# Side-chain preferences of a nanobody against a helix-turn-helix protein

The target is a helix-turn-helix protein from Alphaproteobacteria.

Target sequence: MAEQLDLKPWDATEFLDSEEMISEYLAVAFEEGDAEEIRIALNNVARARGMSDLQKETGLSRSALYKALGEGGNPTLDTLLAIVKALGVKMSVVG

Starting nanobody binder, numbered sequentially along its chain: EVQLVESGGGLVQPGGSLRLSCAASGFTSIRLDAIGWVRRAPGKGEELVARIILLNGDTYYADSVKGRFTISADISKNTAYLQMNSLRVEDTAVYYCARRNLTSSPDSGNIIWGQGTLVTVSS

All structures and binding changes described here are computational predictions rather than measurements.

## 1. Ser105 to Gly

Following the mutation of Ser105 to Gly, the binder is predicted to bind about as strongly as before. This CDR3 serine has no stable partner, and glycine only grazes target Ile40, so there seems little to lose or gain. The starting design remains the running best.

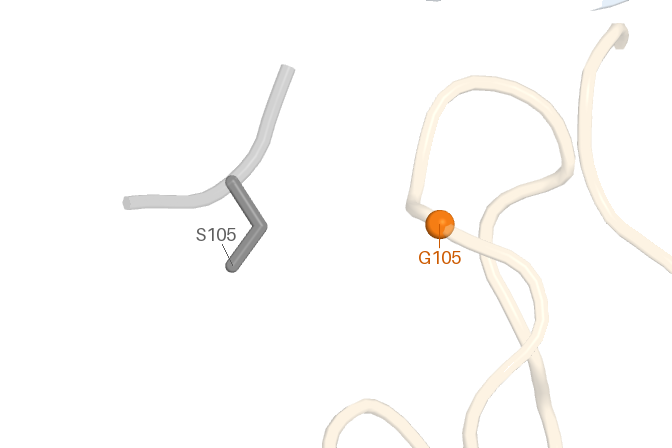
Ser105 to Gly, with the old binder overlaid on the new pose, the old side chain gray and the new orange; target residues, otherwise blue, are too distant to appear. Dashes in these pictures mark polar contacts in a single prediction; the text goes by what most predictions agree on, which may be fewer bonds.

## 2. Ile53 to Val, Arg100 to Ile, Ser104 to Leu

With these three mutations in place, predicted binding falls, and none is kept. Binder Ile53 originally rests against target Phe15, while binder Arg100 lies against target Trp10 and hydrogen-bonds to its backbone; binder Ser104 has no lasting contact. An isoleucine side chain cannot supply that bond, but the variant cannot be placed reliably, leaving the cause uncertain.

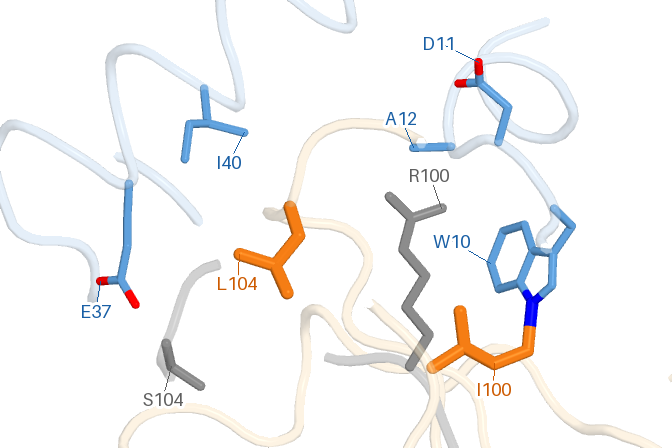
Arg100 to Ile and Ser104 to Leu, with target Trp10, Asp11, Ala12, Glu37 and Ile40.

## 3. Ser29 to Asn, Arg31 to His, Arg100 to Tyr

Put simply, these mutations are expected to make the binder stick less tightly, and they are dropped. They put at risk binder Ser29's hydrogen bond to target Glu32, Arg31's salt bridges to target Glu31 and Glu32, and Arg100's hold on target Trp10. No dependable complex emerges, and no single mutation can be blamed.

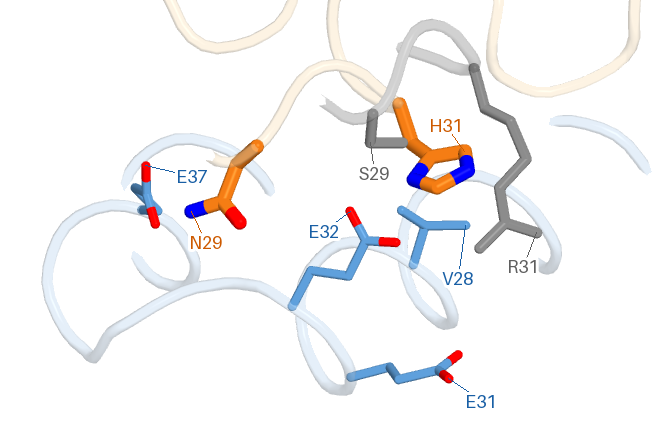
Arg31 to His and Ser29 to Asn, with target Val28, Glu31, Glu32 and Glu37.

## 4. Asn56 to Met

Following the change of Asn56 to Met, modelled binding is about as strong as before, so asparagine stays. The longer CDR2 side chain keeps target Met21 and reaches Glu24. Binder Ile111 gains target Leu7, but binder Leu55 loses target Met21, and these shifts may cancel.

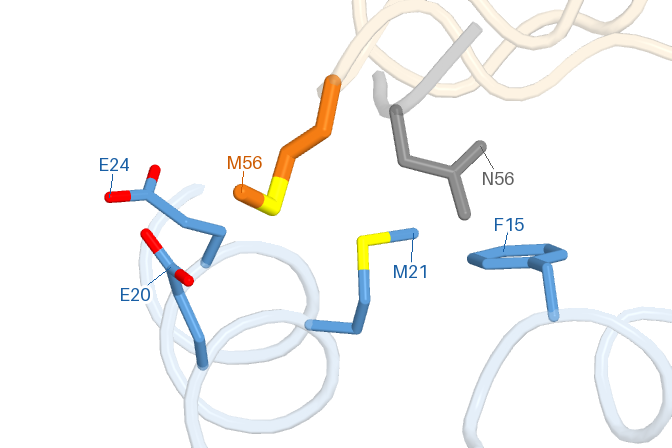
Asn56 to Met, with target Phe15, Glu20, Met21 and Glu24.

## 5. Ala98 to Leu

With Ala98 changed to Leu, computed binding stays roughly level. Either residue, at the base of CDR3, touches target Trp10, suggesting room for extra bulk but no reward for it. Alanine is retained.

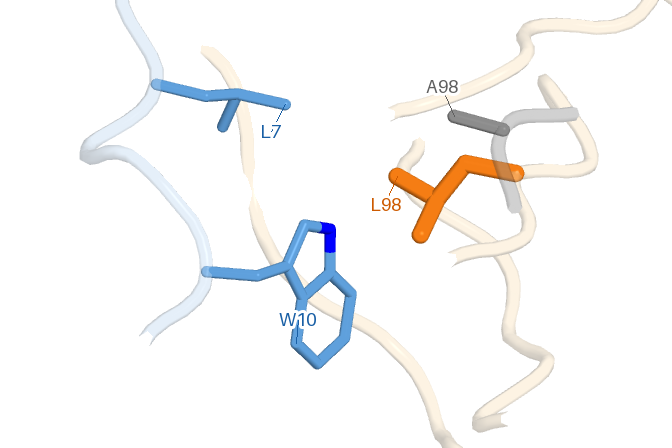
Ala98 to Leu, with target Leu7 and Trp10.

## 6. Arg31 to Ser

In short, Arg31 to Ser is predicted to leave the binder sticking much as before. This CDR1 arginine lies against target Val28 and pairs with target Glu31 and Glu32, whereas serine merely brushes Val28 and Glu32. The salt bridges appear dispensable, perhaps because water competes for the charges. The running best is unchanged.

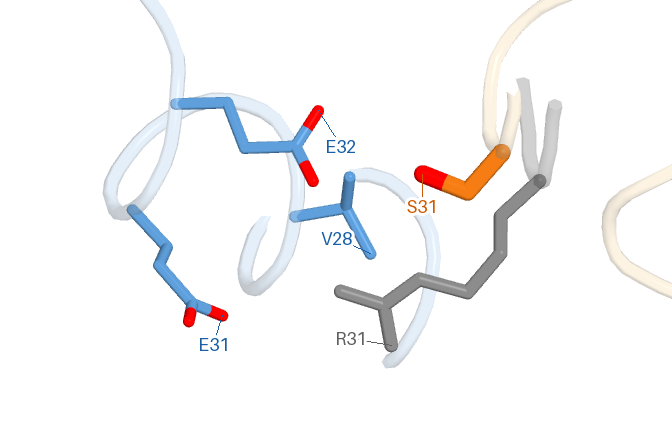
Arg31 to Ser, with target Val28, Glu31 and Glu32.

## 7. Asn56 to Leu, Thr103 to Leu

Following Asn56 to Leu and Thr103 to Leu, the binder is predicted to bind more strongly. Binder position 56 extends its contacts from target Met21 to Glu24, and position 103 from target Tyr25 to Ala29 and Glu37. Leucines plausibly cover the nonpolar parts of these helices better than small polar residues do. Their individual shares are unknown, and both enter the running best.

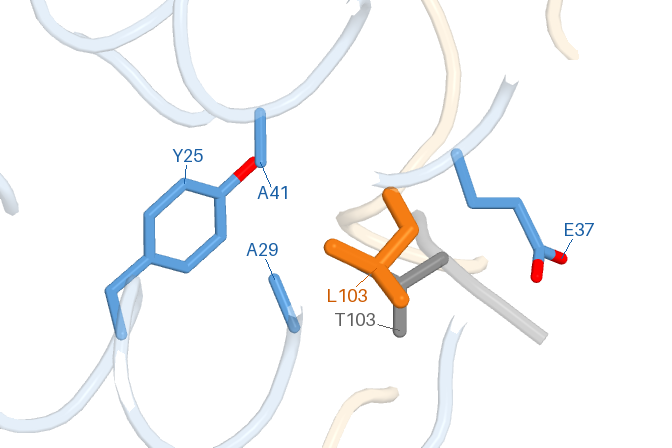
Thr103 to Leu, with target Tyr25, Ala29, Glu37 and Ala41.

## 8. Ser105 to Glu

With Ser105 changed to Glu, expected binding stays about level, and the mutation is set aside. Serine only skims target Ile40; glutamate settles against it and forms a salt bridge with target Arg39. Binder Pro106 meanwhile loses target Asp11, which may offset the gain.

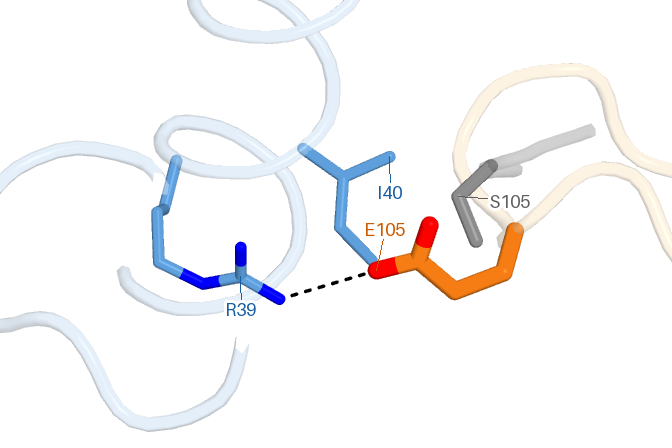
Ser105 to Glu, with target Arg39 and Ile40.

## 9. Ile35 to Asn, Leu55 to Phe, Arg99 to Gly

Put simply, this trio makes the modelled binder stick far less tightly, and it is discarded. Binder Leu55 previously lies against target Glu24 and Tyr25, while binder Ile35 and Arg99 scarcely reach target Trp10. Phenylalanine might crowd the helix, or the other mutations might unsettle the binder's fold, but no trustworthy structure is available to decide.

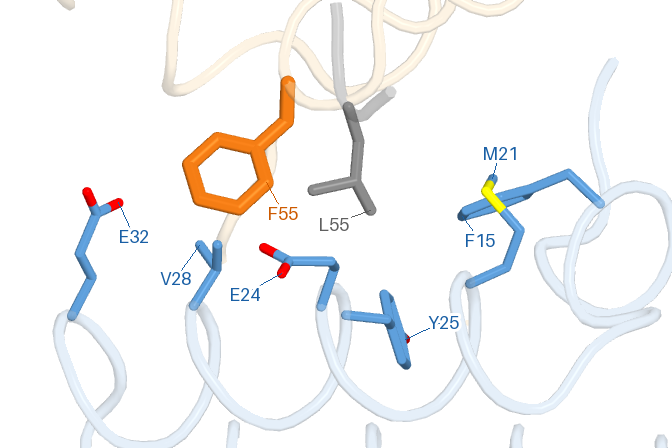
Leu55 to Phe, overlaid on the earlier design's pose, with target Phe15, Met21, Glu24, Tyr25, Val28 and Glu32.

## 10. Leu32 to Phe, Arg100 to Tyr, Ser105 to Glu

Following these three mutations, computed binding is stronger, and all join the running best. Binder Phe32 spans target Tyr25, Val28 and Ala29, where leucine reaches only Val28. Binder Tyr100 lies across target Trp10, Asp11, Ala12 and Phe15, hydrogen-bonding to the backbone of Ala12 instead of Trp10. Binder Glu105 pairs with target Arg39 and touches target Ile40 and Glu71, although the like-charged target Glu36 is close.

Since Glu105 alone is neutral in trial 8, the broad aromatic rings are the likelier source of the gain. Tyr100 also appears in trial 3, showing that a losing combination need not rule out its members.

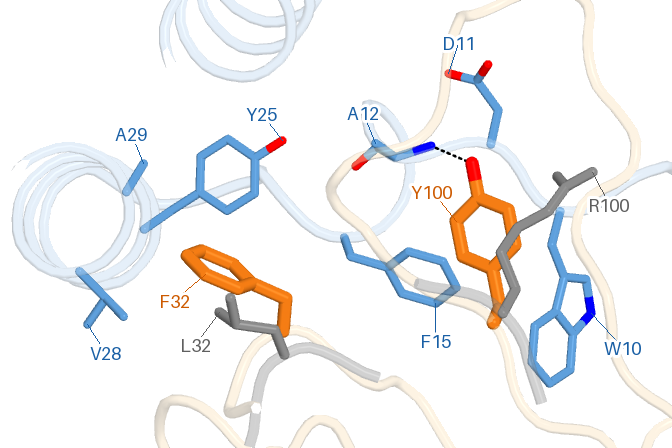
Arg100 to Tyr and Leu32 to Phe, with target Trp10, Asp11, Ala12, Phe15, Tyr25, Val28 and Ala29.

## 11. Ser108 to Leu

With Ser108 changed to Leu, predicted binding falls sharply, so serine stays. Neither residue holds a stable target contact, so local contacts do not explain this. Binder Phe32 loses target Tyr25, and binder Ile53 and Leu55 lose target Met21, possibly through an altered CDR3 shape.

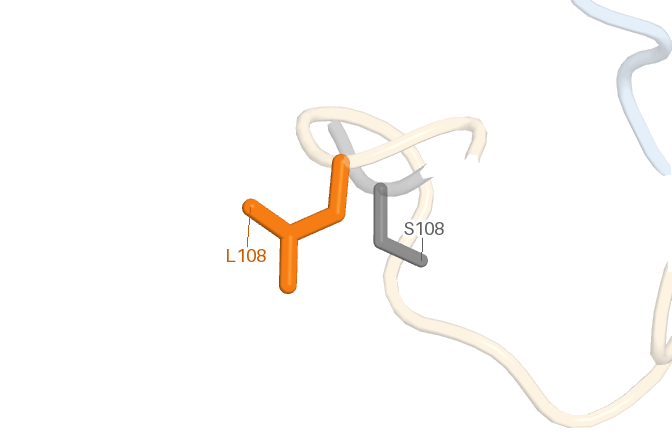
Ser108 to Leu, with no target residue near enough to draw.

## 12. Asp58 to Lys, Leu103 to Thr

In short, Asp58 to Lys with Leu103 to Thr is expected to loosen binding greatly, and neither is kept. Binder Lys58 meets target Met21 more fully than aspartate does. However, binder Leu103's packing against target Tyr25, Glu37 and Ala41 gives way to glancing contacts. Binder Phe32 also loses target Tyr25, Leu55 loses target Met21, and Glu46 loses its hydrogen bond to the backbone of target Asp6. Poorer packing is a plausible cause, though the charge reversal may contribute.

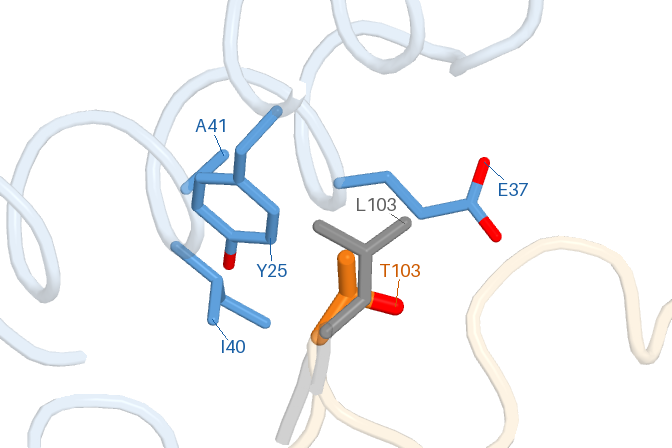
Leu103 to Thr, with target Tyr25, Glu37, Ile40 and Ala41.

## 13. Phe32 to Asn, Arg51 to Ser, Ile53 to Leu

Following these mutations, the binder is predicted to bind more weakly, and the running best stands. Binder Asn32 keeps target Tyr25 and Val28 but loses Ala29, and binder Ser51 hardly reaches target Trp10 and Phe15, which arginine covers. Binder Leu53 preserves contact with target Phe15 and Met21. Among other shifts, binder Tyr100 loses target Phe15, so thinner coverage of the nonpolar surface may be responsible.

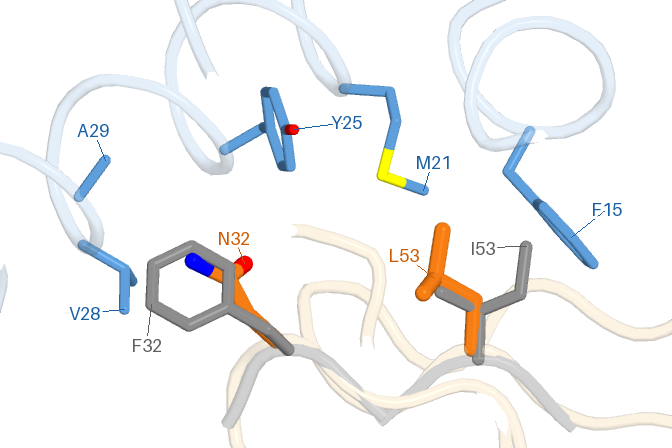
Phe32 to Asn and Ile53 to Leu, with target Phe15, Met21, Tyr25, Val28 and Ala29.

## 14. Leu102 to Gln

With Leu102 changed to Gln, modelled binding falls steeply, and leucine is retained. This CDR3 leucine nestles against target Phe15 and Tyr25, while its backbone hydrogen-bonds to target Tyr25 and Asn44. The variant's placement is uncertain, but a polar amide probably suits this aromatic patch poorly.

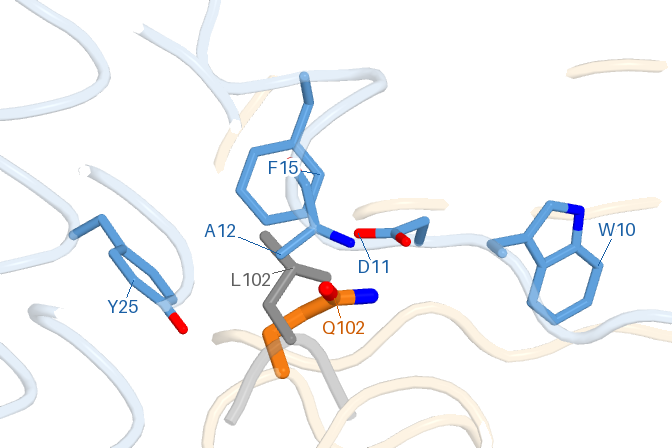
Leu102 to Gln, with target Trp10, Asp11, Ala12, Phe15 and Tyr25.

## 15. Ala34 to Val

Put simply, Ala34 to Val is predicted to make the binder stick more tightly, and it is carried forward. Both residues at this CDR1 position touch target Trp10 and Phe15, but valine's two extra carbons probably fill the space better. Elsewhere, binder Leu102 gains target Ala12 and binder Arg51 loses target Phe15.

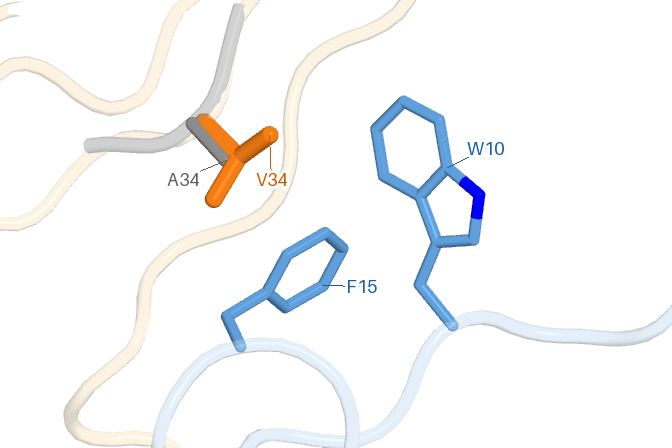
Ala34 to Val, with target Trp10 and Phe15.

## 16. Ser29 to Leu

Following Ser29 to Leu, computed binding is stronger, and the mutation joins the running best. In this background, neither residue contacts the target consistently. Binder Arg51 regains target Phe15, but the contacts offer no direct explanation.

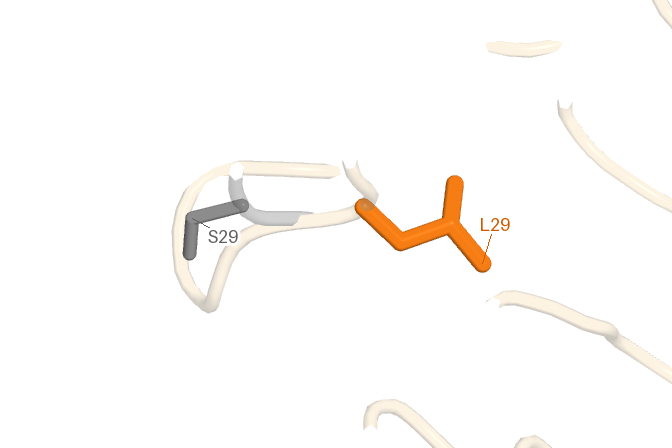
Ser29 to Leu, with the old binder overlaid on the new pose and no target residue within drawing range.

## 17. Leu56 to Trp

With Leu56 changed to Trp, expected binding falls, so leucine stays. Both touch target Glu20, Met21 and Glu24, but with tryptophan, binder Ile53 and Leu55 lose target Met21. The large ring may prop its neighbours away from the helix.

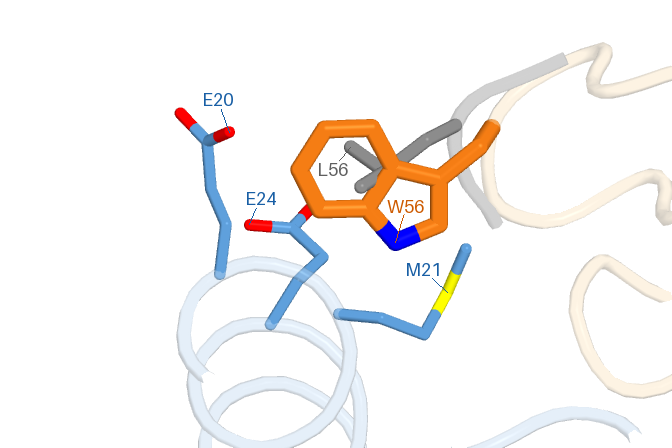
Leu56 to Trp, with target Glu20, Met21 and Glu24.

## 18. Leu56 to Asn, Leu103 to Thr, Ile111 to Leu

In short, these mutations make the modelled binder stick less tightly, and none is adopted. Binder Asn56 gains a hydrogen bond to target Glu24 but loses Glu20, and binder Thr103 only brushes target Tyr25, Ile40 and Asn44. Binder position 111 keeps target Trp10. Undoing trial 7 probably costs packing, although Leu111 cannot be excluded as a cause.

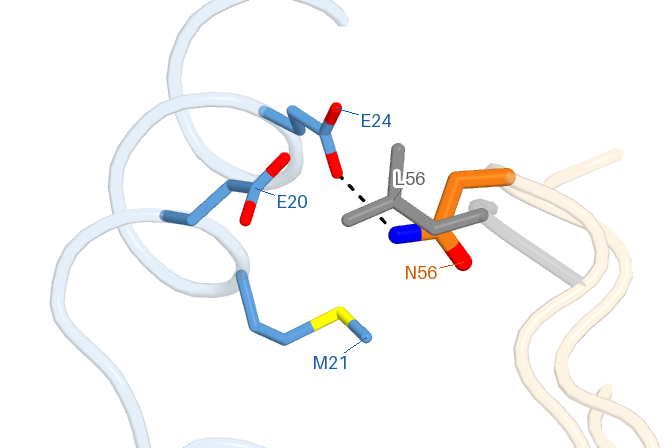
Leu56 to Asn, with target Glu20, Met21 and Glu24.

## 19. Ser104 to Leu

Following Ser104 to Leu, the binder is predicted to bind more weakly, and serine remains. Its backbone hydrogen bond to target Asn44 survives, so local contacts do not explain the decline. Elsewhere, the binder's framework Arg40 loses its salt bridge to target Glu3.

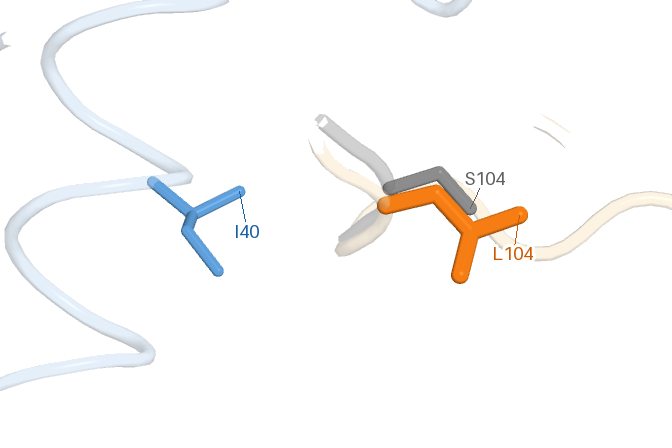
Ser104 to Leu, with target Ile40.

## What the target wants from a binder

The overall best comes from trial 16 and is predicted to bind far more strongly than the starting design. Its new residues are Leu29, Phe32, Val34, Leu56, Tyr100, Leu103 and Glu105.

Final sequence: EVQLVESGGGLVQPGGSLRLSCAASGFTLIRFDVIGWVRRAPGKGEELVARIILLLGDTYYADSVKGRFTISADISKNTAYLQMNSLRVEDTAVYYCARYNLLSEPDSGNIIWGQGTLVTVSS

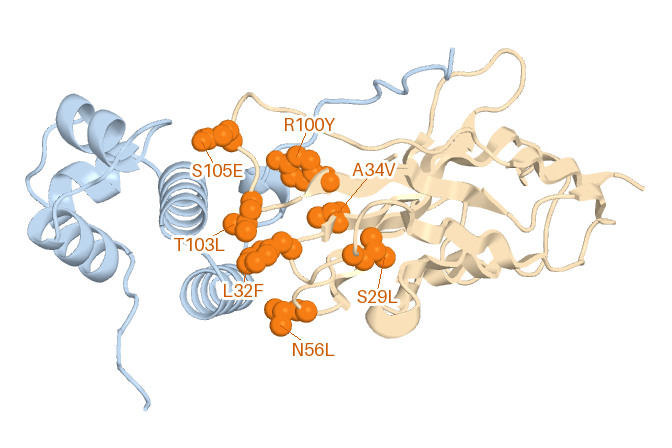
The final complex, with the target pale blue, the binder pale orange and the mutated side chains as orange spheres.

The predictions favor close nonpolar coverage of target Trp10, Phe15, Met21 and Tyr25. On the binder, this means valine at 34, leucine at 102 and, on evidence from combined mutations, aromatic rings at 32 and 100 and leucines at 56 and 103. Binder Arg51, Ile53 and Leu55 complete that surface, while the backbone at 102 and 104 hydrogen-bonds to target Asn44. Leucine is also favored at 29, for unclear reasons, whereas salt bridges from 31 and 105 seem to add little.

The predictions disfavor polar replacements at 102 and probably 103, tryptophan's bulk at 56, and leucine in place of the CDR3 serines at 104 and 108.